# A nanobody interface on the isomerase HisA

The target was 1-(5-phosphoribosyl)-5-[(5-phosphoribosylamino)methylideneamino] imidazole-4-carboxamide isomerase from Armatimonadota, an enzyme of histidine biosynthesis known as HisA.

Target sequence: MLEIIPAIDLLRGKAVRLQRGDFASETRVAEDPIKVAAQFASEGATFLHIVDLDGARTGDPQNLTVIRDIIRRVPNLRVQVGGGIRTIVRAEQVLRIGASRIIVGTTAASDAAVIGAMLEKYAEQIIVGADTKDDHVAVHGWLSASKERTEDFGLRLAALGAKRFLYTDVSRDGMLEGVNSQATVAFARTTGKPTLASGGVSGPGDIKILAELQPHGVEGVIIGKALYGGQLTVADALKIARMGAERIKSLTPPPPGSTGPLPDWLKED

The site comprised a helical stretch bearing Ile34, Lys35, Ala38, Gln39, Ala41 and Ser42, a second bearing Ile71, Arg72 and Arg73, and the loop residues Asp32, Val74, Pro75 and Asn76. The binder was a nanobody of 112 residues.

Starting design: EVQLVESGGGLVQAGGSLRLSCVASGILTDKSYLAWYRQPPGNERDWVATIFRSLTRYADSVKGRFTVSRDNAKNTLYLQMNSLEPEDTATYYCWDILRDIWGQGTLVTVSS

Computed backbone of the complex, before any changes:
């Protein structure tokens, strides 16, 4: 079944999001992260994605106490954390507070010494971020693309021992334009590794498409803005994922690492 | 409109036991996320315990001595406190996390 992973963005110890006001206005709100995590868990989420925005900005984790509080105080949630995890020492700190997985961003993962040391010890707990702009690795805070193709990056990191990826199409992140499901599944097939989809989830339709891709290596989806804007709930996303899993049961699953043809509705238009 | 009212606090000798109750004016369901916090004199509120359905979590300082439970038919959250120590002296609050509603608190004083 496709894993539904709601996201919390942490800024100065608070869960931050945009909220629609009257006449379609939007305002930024800050909430108690315990309350937000409990809301997602009450809807049936079992995994939480945390983005440490302070950590991402400073290059060093900044919200470890709050993350530990979420892990300790909110039962029935496993937690994965990204933002500012640039060294094995910081990776160990985040894992020590009880995070199940950590996200190592593209910049840190591009340093072979950094990612090599992390993967040697913690490959099963590491998600390598594959941030993509125009089929190339996005760099400099997503302002530009490097010369490295994202598929080549994925293959190189898999060869270094990466076990799982987070694929983000940066042009769609936060835009509610639909997730890039075709590029995500292509990446998962190329690397042969479980891949989480991220960026652009706009509603139930995206979840339906991704749920059909689970046998092809799309393990889960990170959902942010659509959950806060009311386009989708965690409960609805889980229902759609279960329905997708029921349809898949009637099919012969592809062999692991399959390069067989995709369903006709997934083919490039 | 939903209110939480704690009761069962009081003075107790070290080693003693108390049972706190938190009665909700609204209906408690299997989706209710409920917690106990305490505020020692002159300090900030500290987390004590969380309950969601049958799942519980405890602060390290109370683990093995305190038990959180709930009775949805009575709209009541409980905290059974055993082997009380002077450091447990605090005002105890219940929190309905999803509704973001706190009770007014009940004072527990543990004498040596």

Residues are numbered sequentially along each chain, not by an antibody scheme. All structures and effects reported here were computed, not measured. Each round made one substitution in the reference, the best design up to that point.

## CDR2 and CDR1 around target Pro75

The first round introduced R57L in CDR2, where the binder's Arg57 had rested against target Arg72 and Pro75. The modelled interface deteriorated sharply, and the variant could not be placed reliably. Arginine had made no salt bridge, so its long reach and polar tip may have suited this spot better than a short hydrophobic branch.

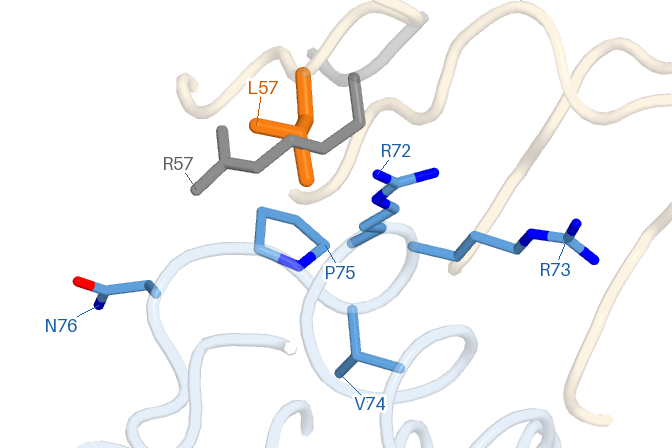
The R57L substitution near target Arg72 and Pro75, with the old side chain in gray, the new one in orange and target residues in blue. Dashes in these pictures mark polar contacts in a single prediction; the text goes by what most predictions agree on, which may be fewer bonds.

Next, F52T replaced a CDR2 phenylalanine that lay against target Ser42. This was predicted to be deleterious, and no dependable binding mode emerged. Threonine was probably too small to cover the helix surface that the ring had reached.

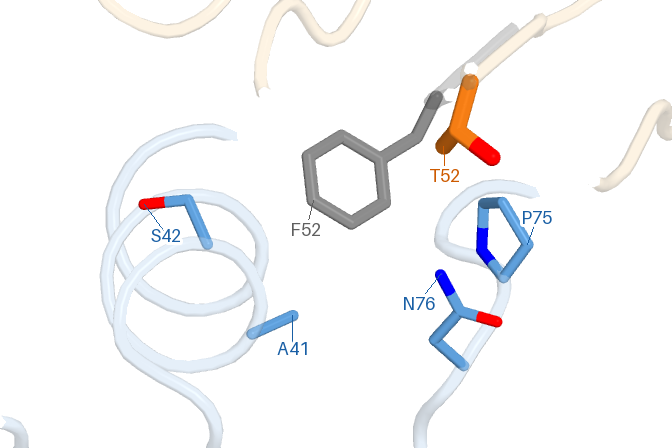
The F52T substitution beside target Ala41, Ser42, Pro75 and Asn76.

In CDR1, Tyr33 contacted target Ala38, Ala41, Ser42, Val74 and Pro75, and formed a hydrogen bond with the Pro75 backbone. With Y33F the modelled interface improved, and this variant became the reference. Phenylalanine gave up the hydrogen bond but kept the packing, while the binder's Phe52 gained contact with target Ala41. The largely nonpolar patch apparently valued the ring more than the hydroxyl, which is costly to strip of water.

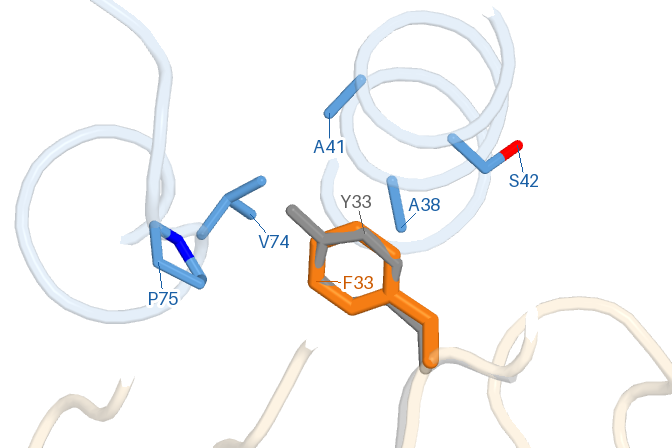
The Y33F substitution among target Ala38, Ala41, Ser42, Val74 and Pro75.

The fourth round tested T50G in CDR2. Thr50 had hydrogen-bonded to the backbone of target Arg73 and leaned on Pro75. The substitution was predicted to be strongly deleterious, leaving the nanobody's position uncertain. Glycine has no side chain for either role and may also have loosened the strand.

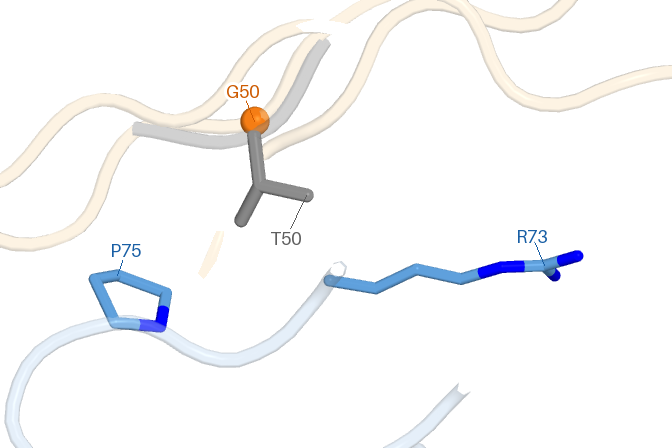
The T50G substitution, laid onto the earlier design's pose, with target Arg73 and Pro75.

F33L then exchanged the ring that sat among target Ala38, Ala41, Ser42, Val74 and Pro75 for an aliphatic side chain. A large deterioration of the modelled interface followed, without a credible pose. Hydrophobicity alone seemed insufficient, perhaps because leucine lacks the broad, flat face needed to span helix and loop.

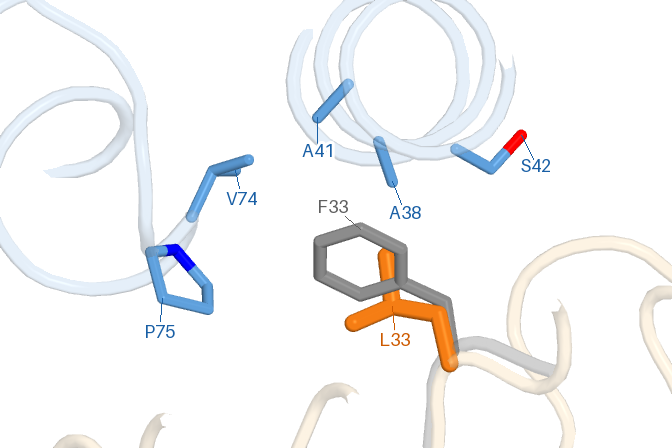
The F33L substitution facing target Ala38, Ala41, Ser42, Val74 and Pro75.

## CDR3 at target Lys35

Asp100 in CDR3 both touched target Lys35 and formed a salt bridge with it. Its replacement, D100M, was predicted to be highly deleterious, and the complex had no well-defined arrangement. Methionine could in principle lie along a lysine's hydrocarbon stem but cannot pair with its charge, which suggested that the salt bridge mattered.

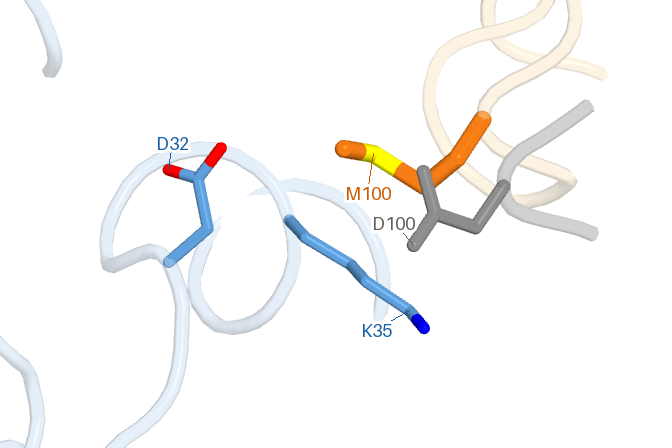
The D100M substitution near target Asp32 and Lys35.

The seventh round made I97Q, also in CDR3, at an isoleucine that in the reference lay against target Lys35. The modelled interface deteriorated severely, and no trustworthy pose was obtained. A flexible, polar glutamine was probably a poor substitute for a compact nonpolar group against the helix.

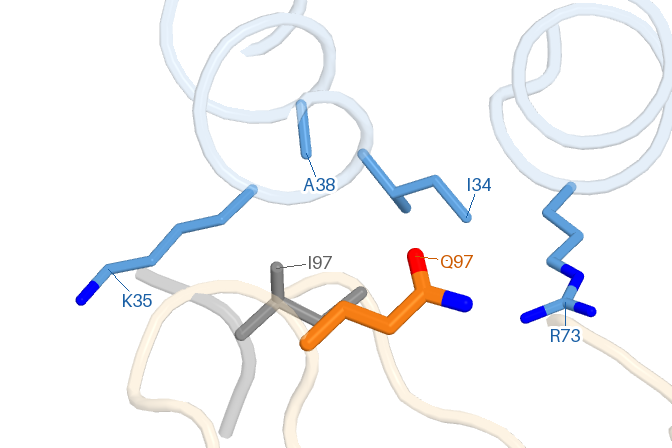
The I97Q substitution with target Ile34, Lys35, Ala38 and Arg73.

## The target's 74–76 loop and the adjoining helix

F33E placed a carboxylate where the binder's Phe33 met target Ala38, Ala41, Ser42, Val74 and Pro75. The predicted effect was strongly deleterious, and the nanobody found no convincing placement. Besides removing the ring, the substitution would presumably have buried a charge among residues unable to neutralise it.

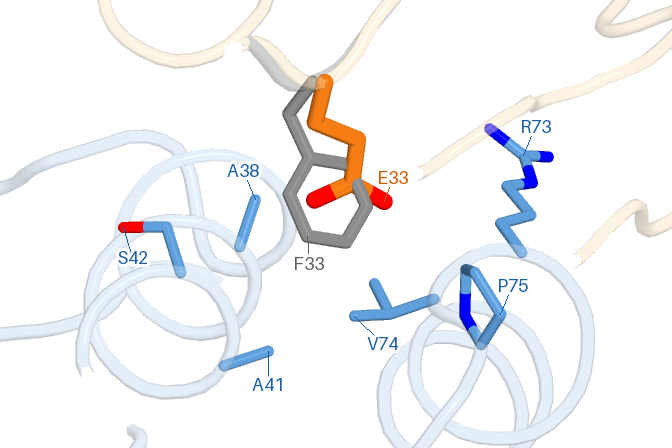
The F33E substitution, laid onto the earlier design's pose, with target Ala38, Ala41, Ser42, Val74 and Pro75.

In CDR2, L55D altered a leucine in contact with target Pro75 and Asn76. It was predicted to be neutral, so the reference retained leucine. Aspartate touched the same residues and added a hydrogen bond to Asn76. That bond may have offset the lost nonpolar surface, or the position may simply have contributed little.

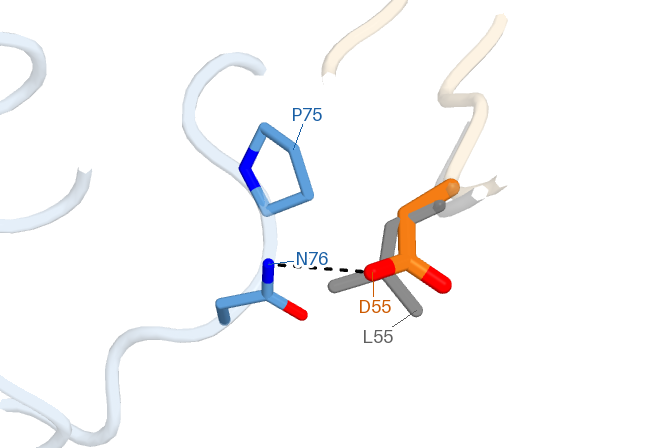
The L55D substitution beside target Pro75 and Asn76.

## CDR3 along the target's 34–39 stretch

The tenth round, L98V, shortened a CDR3 side chain that rested on target Ala38 and Gln39. This was predicted to be beneficial, and the variant, carrying Y33F + L98V, became the reference. Valine touched the same residues, so the contacts did not explain the gain. Its smaller, β-branched side chain may have fitted the helix more closely or steadied the loop.

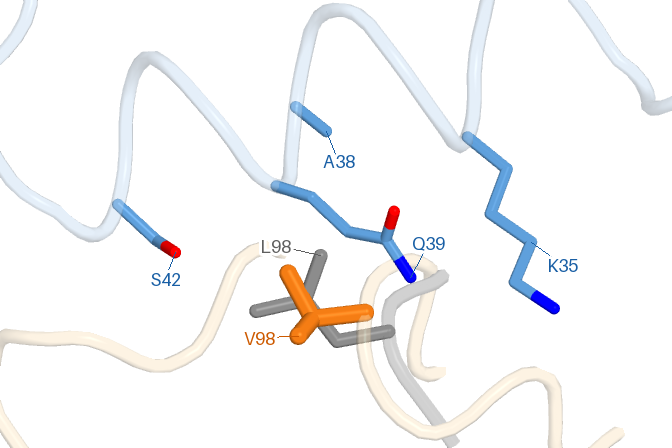
The L98V substitution against target Lys35, Ala38, Gln39 and Ser42.

W95E replaced the CDR3 tryptophan that lay against target Ile34, and the modelled interface deteriorated. Glutamate made no lasting contact with the target. In addition, the binder's Ile97 lost its contacts with target Ile34 and Lys35, and framework Trp47 lost its contact with target Arg72. The indole therefore appeared to support the surrounding interface as well as covering Ile34.

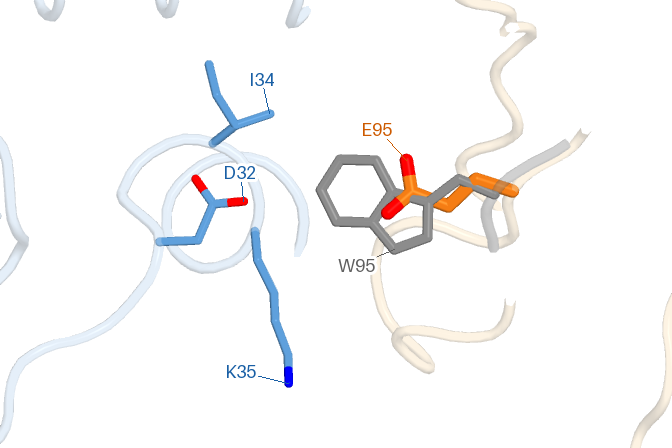
The W95E substitution near target Asp32, Ile34 and Lys35.

## The surface around target Pro75 and the flank of CDR2

T50E lengthened and charged the binder residue that bonded to the target's Arg73 backbone and touched Pro75. The modelled interface deteriorated greatly, with no reliable pose, despite the target arginines nearby. Taken with T50G, this suggested a need for a small hydrogen-bonding side chain. Glutamate is bulkier than threonine and cannot normally donate a hydrogen bond.

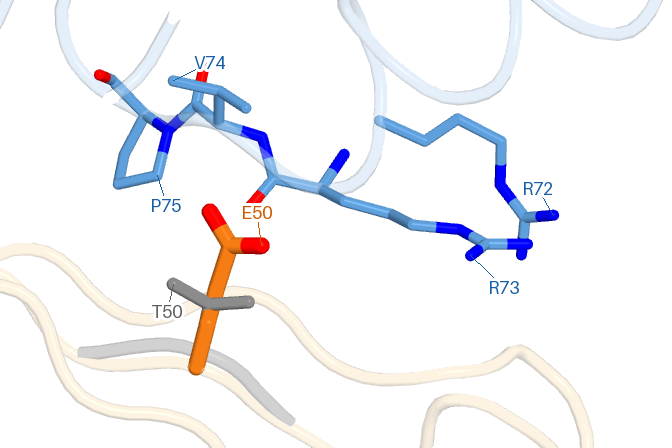
The T50E substitution, laid onto the earlier design's pose, with target Arg72, Arg73, Val74 and Pro75.

In the current reference, Phe33 contacted target Ala38, Ala41, Val74 and Pro75. F33S was predicted to be severely deleterious. Serine only grazed Ala38 and presumably left the rest of the patch unfilled, consistent with the preference for an aromatic ring seen with the other variants at this position.

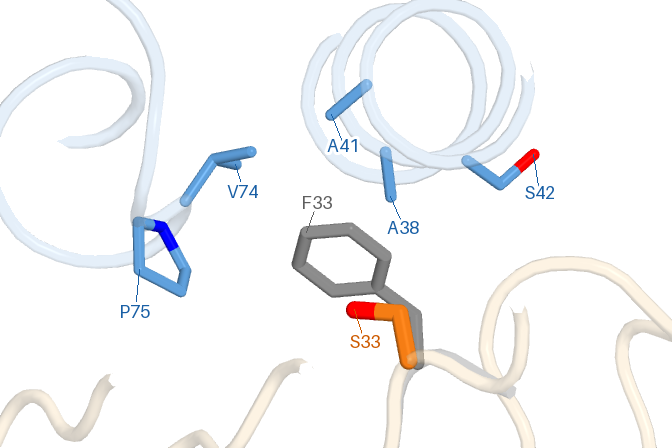
The F33S substitution opposite target Ala38, Ala41, Ser42, Val74 and Pro75.

Y58L changed a CDR2 tyrosine that had no persistent contact with the target. The modelled interface was essentially unchanged, and the substitution was not adopted. Leucine likewise stayed clear of the target, which probably explained the tolerance.

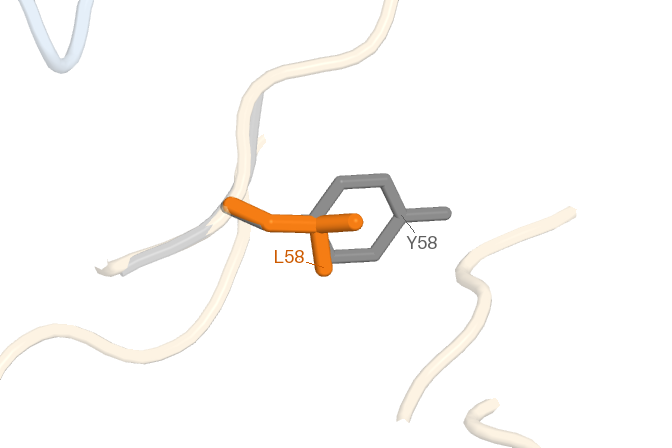
The Y58L substitution, with no target residue close enough to be drawn.

## Requirements of the site

The best design overall carried Y33F + L98V. Its modelled interface was much improved over the start, although the prediction was only moderately confident.

Final design: EVQLVESGGGLVQAGGSLRLSCVASGILTDKSFLAWYRQPPGNERDWVATIFRSLTRYADSVKGRFTVSRDNAKNTLYLQMNSLEPEDTATYYCWDIVRDIWGQGTLVTVSS

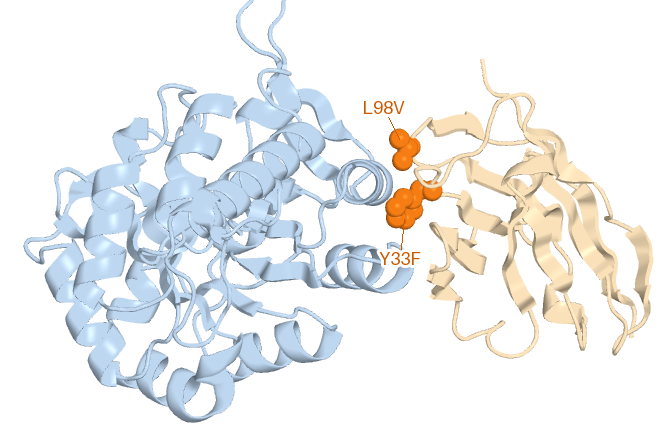
The whole final complex, with the target in pale blue, the binder in pale orange and the side chains that differ from the start as orange spheres.

The predictions favored an aromatic ring at binder position 33, preferably phenylalanine, over target Ala38, Ala41, Val74 and Pro75, with a second ring at 52 beside target Ala41 and Ser42. Along the target helix they favored nonpolar CDR3 residues: Trp95 on Ile34, Ile97 on Ile34, Lys35 and Ala38, and the compact Val98 on Ala38 and Gln39.

The favored polar residues on the binder were Thr50, bonded to the target's Arg73 backbone, Asp100, paired with target Lys35, and Arg57, reaching target Arg72 and Pro75. In the final model, framework Trp47 also lay against target Arg72 and Arg73, and framework Asp60 formed a salt bridge with Arg72, but neither position was varied.

Binder positions 55 and 58 each tolerated the one alternative tried. The predictions argued against non-aromatic residues at 33, smaller or polar replacements at 52, 95 and 97, glycine or glutamate at 50, and exchanging the charged side chains at 57 and 100 for hydrophobic ones.